Interviewer: The target is holo-[acyl-carrier-protein] synthase from Synergistota: MIRGVGVDLCRISRIERLLQDEHFLKRVFHEEERDYAMKKANPARHLAASFAAREAFAKAAGLDFFKVVLQGMWLHRTPEGPVPCFSANIEQWMDEQKLKVHISLSHDGDYAIAFIIVEVSSHDRSL

The starting design is a 64-residue minibinder: MTAEEAIDYILRVGGEQAPHPSFELLLSLLEELRDSGEIDEEIFEEIASVLQFLGEVLERRRRQ

Modelled complex:
């Protein structure tokens, strides 16, 4: 059962202007996200996607914006795609609510976009 | 108090006062930490600038 959906945009040029602001980057982006992005040709594109994902998730889950954006959620990048990771408190809340999160990222021009579906997991598992 | 501890504090206390604390509430809590000597001015300004940027993002999402 779909519990919520969220979509959000993040302007890549806005993040680009913040690339020299080490305090902002350190407080908003997880070390893993920063390390991944800085190895890419356009670091701001990847960080903008990470930021859009937080915005979309907060909307889809109905969670406080600041708690999610200030490292409540981050993306682990793999060859198979982004994997959402969460702070202990948010992860525990998701387990209690039996939530599952799906994510898709894209970009076009000066925008990164993230789409999030939050669904309630089935209880028919034999596990 | 470290910057990480200050952020954790204002998010926790702010959440006790409102389910979706505003930028102004979080900033006021941060000011209390500075005024009490729990954080210095450098840590205060670092966190405040991050909160200001995030507050502007929220206002942009509501613009017409």
């Amino acid at each position: 059962m779909i519990r919520g959906v969220g979509v959000d945009l993040c302007r890549i040029s806005r993040i680009e202007r913040l690339l020299q602001d080490e305090h902002f980057l350190k407080r908003v982006f997880h070390e893993e996200e920063r390390d991944y992005a800085m190895k890419k040709a356009n670091p701001a594109r990847h960080l903008a996607a990470s930021f859009a994902a937080r915005e979309a998730f907060a909307k889809a889950a109905g969670l406080d914006f600041f708690k999610v954006v200030l490292q409540g959620m981050w993306l682990h990048r793999t060859p198979e795609g982004p994997v959402p990771c969460f702070s202990a408190n948010i992860e525990q809340w998701m387990d209690e609510q039996k939530l599952k999160v799906h994510i898709s990222l894209s970009h076009d021009g000066d925008y990164a976009i993230a789409f999030i579906i939050v669904e309630v997991s089935s209880h028919d598992r034999s596990l | 108090m470290t910057a990480e501890e200050a952020i954790d504090y204002i998010l926790r206390v702010g959440g006790e006062q409102a389910p979706h604390p505003s930028f102004e509430l979080l900033l006021s809590l941060l000011e209390e930490l500075r005024d009490s000597g729990e954080i210095d001015e450098e840590i205060f300004e670092e966190i405040a600038s991050v909160l200001q940027f995030l507050g502007e993002v929220l206002e942009r999402r509501r613009r017409q």

Where do they meet?

Designer: Mostly along the binder's third helix. Its Val50, Phe53, Leu54 and Val57 cover a hydrophobic patch that includes the target's Leu18, Phe24, Phe51, Phe65, Phe66 and Leu70. At one end, binder Glu46 pairs with target Arg27; at the other, binder Arg61 pairs with target Asp8. All structures and binding effects here are computed, not measured, and may be mistaken.

Interviewer: The first step swaps the binder's glutamate 46 to aspartate and phenylalanine 53 to isoleucine. What happens?

Designer: Besides its salt bridge, Glu46 hydrogen-bonds to target His23, while Phe53 rests on target Arg14, Leu18 and Phe24. The pair comes out far ahead in the prediction and becomes the working design. Asp46 keeps both polar links, Ile53 lets go of Arg14, and binder Val50 now reaches His23. Smaller side chains may let the helix settle better, though neither swap can take the credit alone.

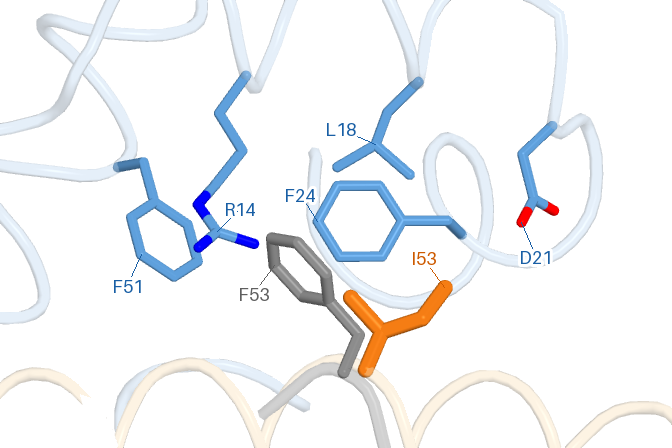
Phenylalanine 53 to isoleucine near target Arg14, Leu18 and Phe24, with the old side chain gray, the new one orange and target residues blue. Only one of the repeated predictions is pictured each time, with dashes for its possible hydrogen bonds; the text follows the consensus of the predictions, so the two can differ.

Interviewer: What about leucine 51 to proline with leucine 54 to aspartate?

Designer: Both leucines touch target Phe66, and Leu54 also meets Phe51, Val69 and Leu70 there. This variant falls far behind, with no reliable placement on the target. Proline probably disrupts the helix, and aspartate would bury a charge among oily side chains. Either could be enough.

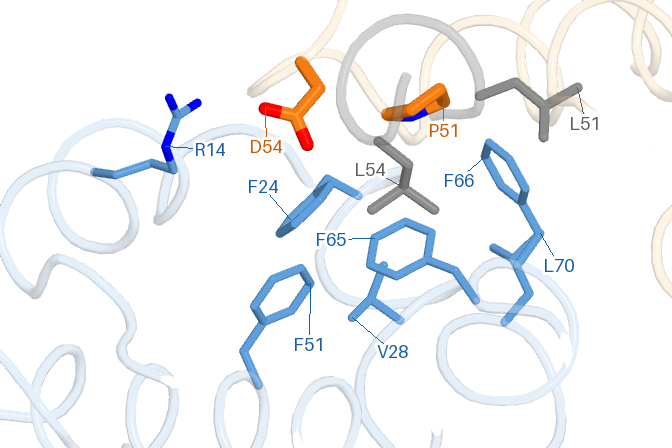
Leucine 51 to proline and leucine 54 to aspartate, with target Phe51, Phe66 and Leu70.

Interviewer: And aspartate 46 to asparagine, by itself?

Designer: Asp46 holds target His23 and Arg27. The prediction puts the swap far behind and cannot settle on a bound arrangement. Asparagine is nearly the same size but neutral, which suggests that the charge facing Arg27 is what matters.

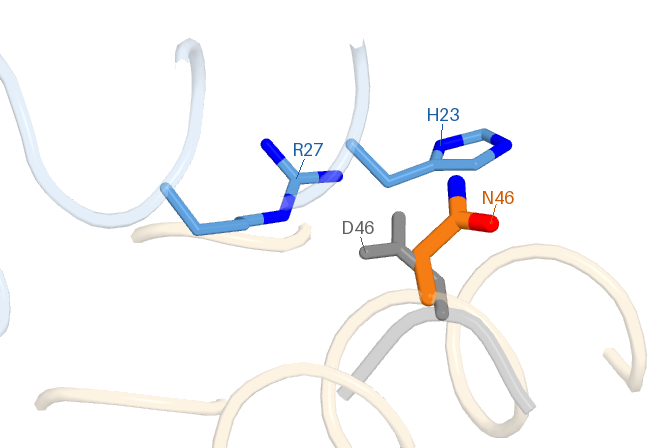
Aspartate 46 to asparagine beside target His23 and Arg27.

Interviewer: How does leucine 11 to phenylalanine do alongside aspartate 46 to leucine?

Designer: Leu11, on the first helix, lies against target Phe66, Lys67 and Leu70, while Asp46 has its links to His23 and Arg27. The result is far behind, and its position is uncertain. Leucine can make neither polar link, which may suffice to explain the loss; the effect of the ring at 11 cannot be separated.

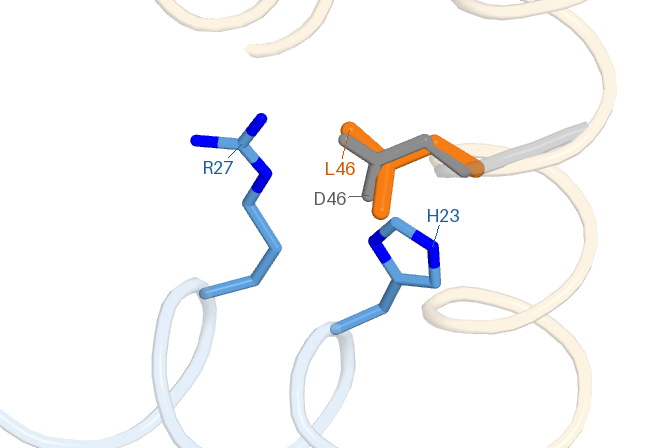
Aspartate 46 to leucine beside target His23 and Arg27.

Interviewer: What does isoleucine 53 to tyrosine do?

Designer: Ile53 sits on target Leu18 and Phe24. Tyrosine comes out behind. It keeps both and adds target Arg14, but binder Val50 loses target His23, a contact also absent with phenylalanine here. An aromatic ring may be too bulky for the helix to seat as well.

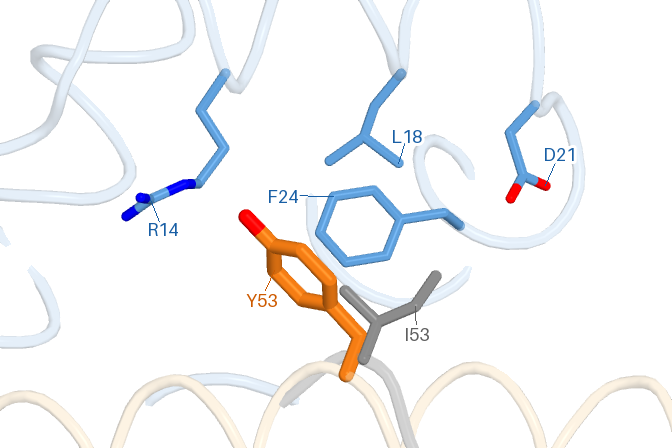
Isoleucine 53 to tyrosine among target Arg14, Leu18 and Phe24.

Interviewer: Next is aspartate 46 to proline with serine 49 to arginine.

Designer: Asp46 engages target His23 and Arg27, whereas Ser49 only grazes His23. This step lands far behind in the prediction. Pro46 still touches His23 but has no hydrogen bond or salt bridge, and Arg49 hardly reaches target Asp21. A new bridge from binder Glu56 to target Arg14 apparently cannot compensate.

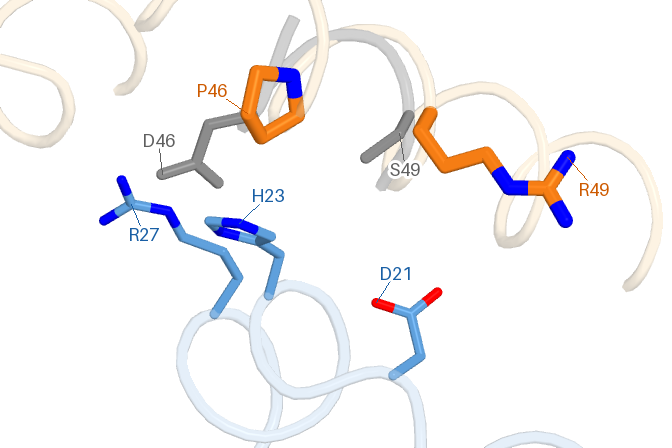
Aspartate 46 to proline and serine 49 to arginine, with target Asp21, His23 and Arg27.

Interviewer: And leucine 58 to glutamate?

Designer: Leu58, late in the third helix, leans on target Phe65 and Phe66. Glutamate comes out ahead and joins the working design. It retains only Phe65, but binder Arg61 gains contact with that ring and a hydrogen bond to the backbone of target Glu55. Sitting about one turn from Arg61, the new acid may help orient it.

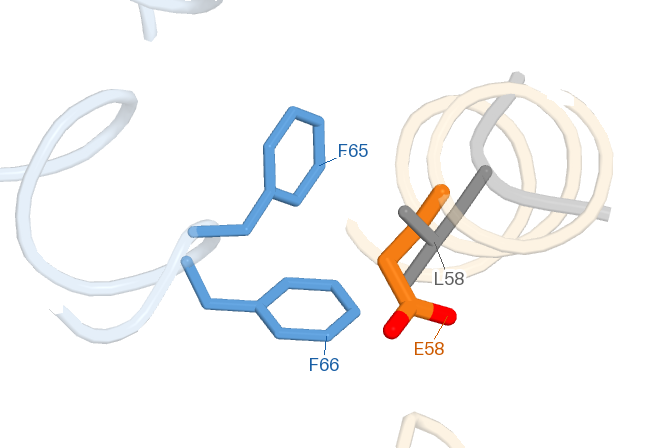
Leucine 58 to glutamate next to target Phe65 and Phe66.

Interviewer: What comes of aspartate 46 to serine plus valine 50 to tyrosine?

Designer: Both original residues contact target His23 and Arg27, and Val50 also touches target Phe24. The pair trails by a wide margin, without a dependable model of the complex. Serine removes the charge, and tyrosine may crowd the space that valine fills.

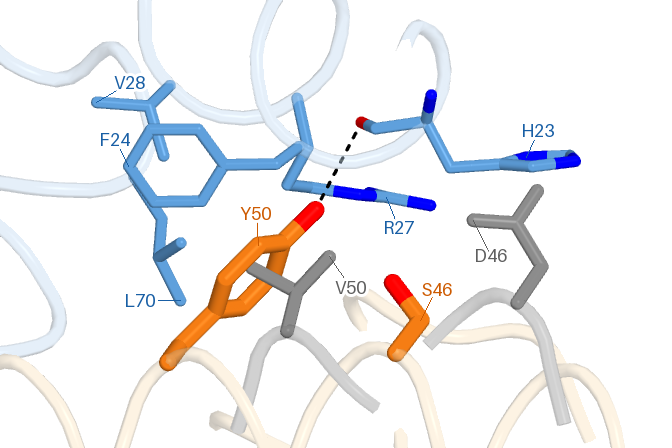
Aspartate 46 to serine and valine 50 to tyrosine, with target His23, Phe24 and Arg27.

Interviewer: Suppose the only swap is leucine 54 to tyrosine.

Designer: Leu54 nestles among target Phe51, Phe66, Val69 and Leu70. Tyrosine comes out far behind, and the binder finds no convincing seat. This hollow seems to suit a moderately sized, nonpolar side chain, with little room for a ring and its hydroxyl.

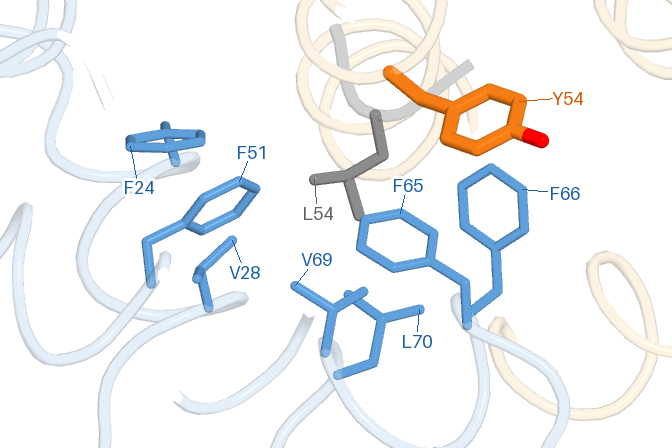
Leucine 54 to tyrosine among target Phe51, Phe66, Val69 and Leu70.

Interviewer: What about aspartate 46 to glutamate and isoleucine 53 to phenylalanine, now that Glu58 is present?

Designer: Asp46 links to target His23 and Arg27, and Ile53 covers target Leu18 and Phe24. The reversal comes out behind. Glu46 keeps the polar links and Phe53 adds target Arg14 and Phe51, yet binder Val50 again loses His23. A snug fit seems to count for more than touching extra residues.

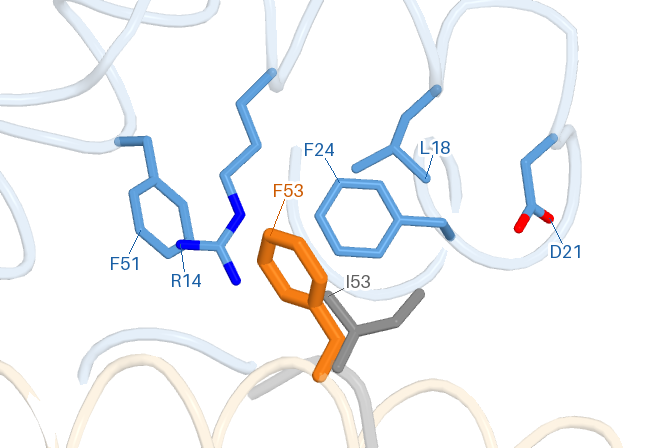
Isoleucine 53 to phenylalanine near target Arg14, Leu18, Phe24 and Phe51.

Interviewer: How do glutamate 58 to arginine and arginine 61 to leucine fare?

Designer: Both old side chains touch target Phe65, and Arg61 also bonds to target Asp8 and the Glu55 backbone. In the prediction, the variant drops far behind. Arg58 stays on Phe65, but Leu61 merely rests against Glu55, and several contacts elsewhere disappear. Losing Arg61's polar links is a likely cause, though the charge reversal at 58 may contribute.

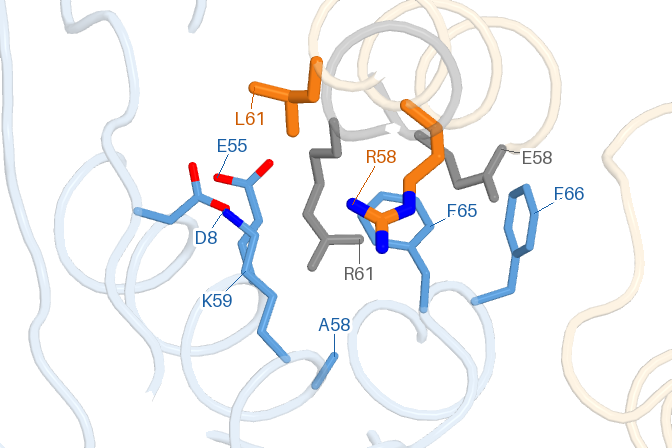
Glutamate 58 to arginine and arginine 61 to leucine, with target Asp8, Glu55 and Phe65.

Interviewer: And histidine 20 to asparagine, in the binder's loop?

Designer: His20 lies against target Leu63. The swap comes out behind. Asn20 leaves Leu63 and just brushes target Asp64, while binder Ile7 loses target Arg27. The histidine ring probably offers a packing surface that the smaller amide lacks.

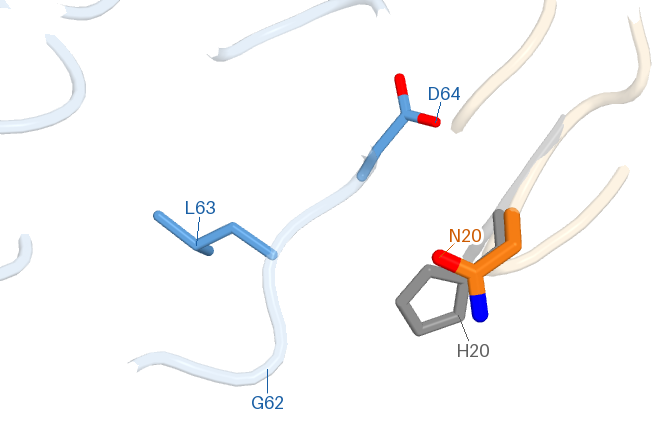
Histidine 20 to asparagine beside target Gly62, Leu63 and Asp64.

Interviewer: Take leucine 11 to lysine together with leucine 26 to tryptophan.

Designer: Leu11 now touches target Phe66, Lys67, Leu70 and Gln71, and Leu26 meets Phe66 from the second helix. These swaps end up far behind, with no trustworthy bound structure. Lysine would bring a positive charge near Lys67, and tryptophan may overfill the space around Phe66.

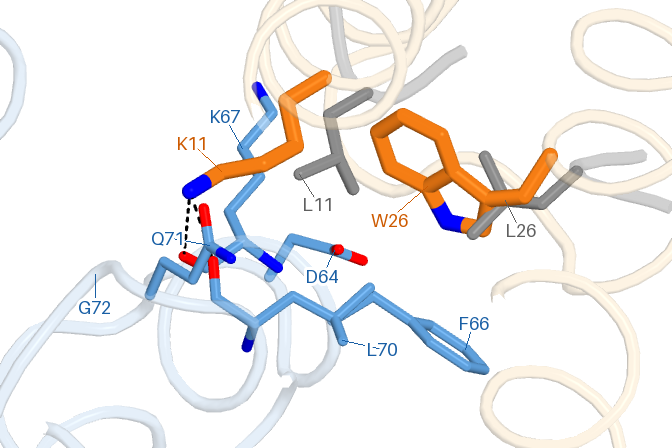
Leucine 11 to lysine and leucine 26 to tryptophan, with target Phe66, Lys67 and Leu70.

Interviewer: What about phenylalanine 23 to tyrosine with valine 57 to isoleucine?

Designer: Phe23, on the second helix, skims target Phe66, and Val57 contacts target Phe51 and Phe65. The prediction places this pair ahead, so both enter the working design. Tyr23 still only skims Phe66. Ile57 keeps Phe51 and trades Phe65 for target Arg14, while binder Leu54 gains target Phe24. The slightly larger isoleucine may fill the interface better, but its effect is not isolated.

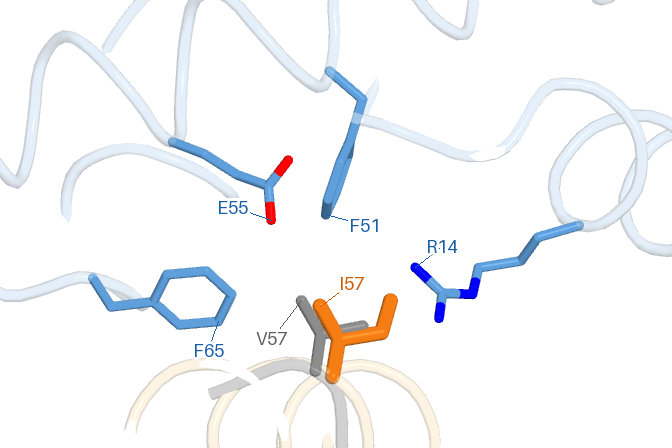
Valine 57 to isoleucine among target Arg14, Phe51 and Phe65.

Interviewer: What does the binder's aspartate 8 to methionine do?

Designer: That first-helix aspartate has no lasting contact with the target. Methionine comes out far behind. It has no lasting contact either, so the interface contacts do not explain the result.

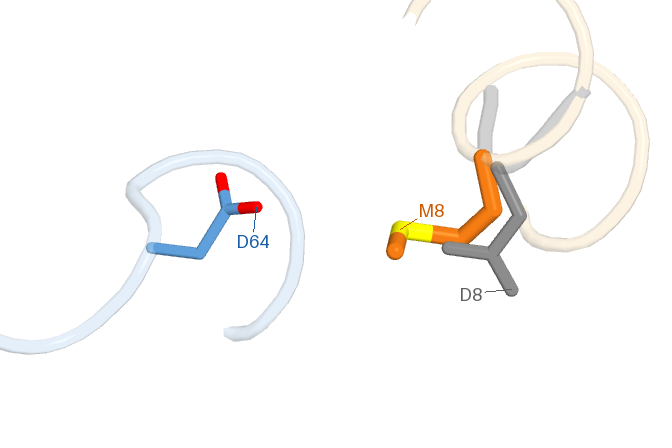
Binder aspartate 8 to methionine, with target Asp64.

Interviewer: And glutamate 4 to isoleucine with aspartate 8 to asparagine, on that same helix?

Designer: Glu4 forms a salt bridge with target Arg27, while binder Asp8 has no steady partner on the target. The variant is far behind, its placement unresolved. Removing an acid from Arg27 plausibly hurts, but position 8 is sensitive by itself, so either swap could be responsible.

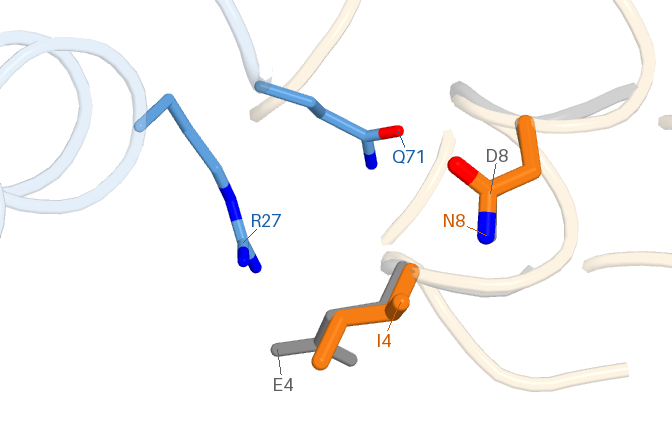
Glutamate 4 to isoleucine and aspartate 8 to asparagine, with target Arg27 and Gln71.

Interviewer: How about isoleucine 57 to aspartate with glutamate 58 to leucine?

Designer: Ile57 rests on target Arg14 and Phe51, and Glu58 on target Phe65. This step comes out behind in the prediction. Asp57 gains a salt bridge to Arg14 but sits near the like charge of target Glu55. Leu58 regains target Phe66, while binder Arg61 loses its backbone hydrogen bond and binder Leu54 loses target Phe24 and Val28. Repulsion may offset the new bridge, and undoing Glu58 probably costs something too.

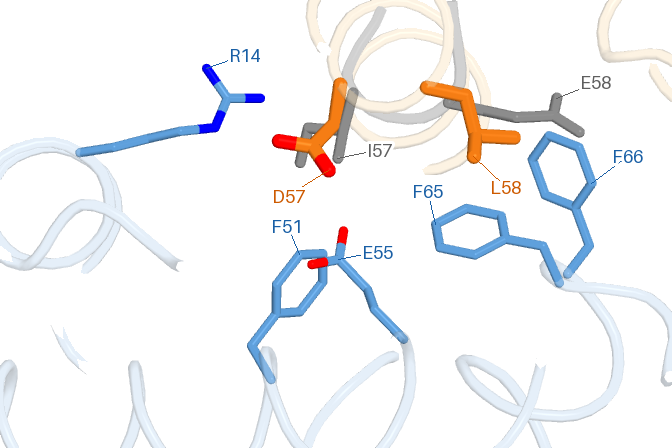
Isoleucine 57 to aspartate and glutamate 58 to leucine, with target Arg14, Glu55 and Phe65.

Interviewer: Which design is best overall?

Designer: The working design carrying Tyr23, Asp46, Ile53, Ile57 and Glu58. It comes out far ahead of the start, with a confidently modelled interface. Its sequence is: MTAEEAIDYILRVGGEQAPHPSYELLLSLLEELRDSGEIDEEIFEDIASVLQILGEIEERRRRQ

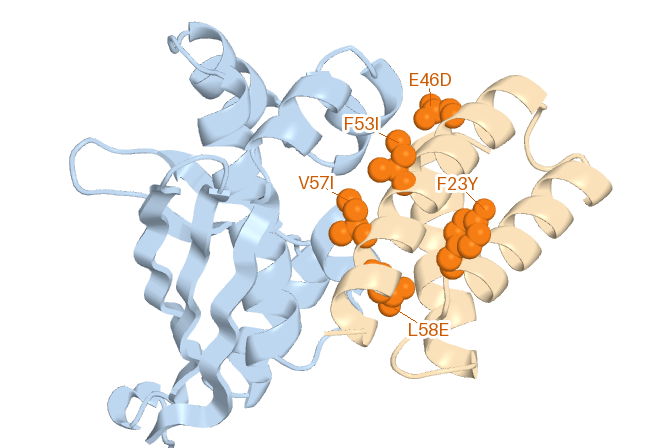
The whole final complex, with the target pale blue, the binder pale orange and side chains that differ from the start as orange spheres.

Interviewer: So what does this target want from a binder?

Designer: The predictions favor a helix with an aliphatic middle and charged ends. Binder Leu54 fills the central hollow, flanked by Val50, Leu51, Ile53 and Ile57, while Leu11 and Leu26 close around target Phe66. At one end, they favor an acid at 46, aspartate in the best design, facing target His23 and Arg27, with binder Glu4 sharing that arginine. At the other, they favor binder Arg61 against target Asp8 and Glu55, with glutamate nearby at 58. They also favor keeping binder His20 on target Leu63 and, for unexplained reasons, the binder's own Asp8.

They disfavor a neutral residue at 46 and aromatic bulk at 53 or 54. On the weaker evidence of paired swaps, they also disfavor proline in the third helix, charge at 11, 54 or 57, and large rings at 26 or 50.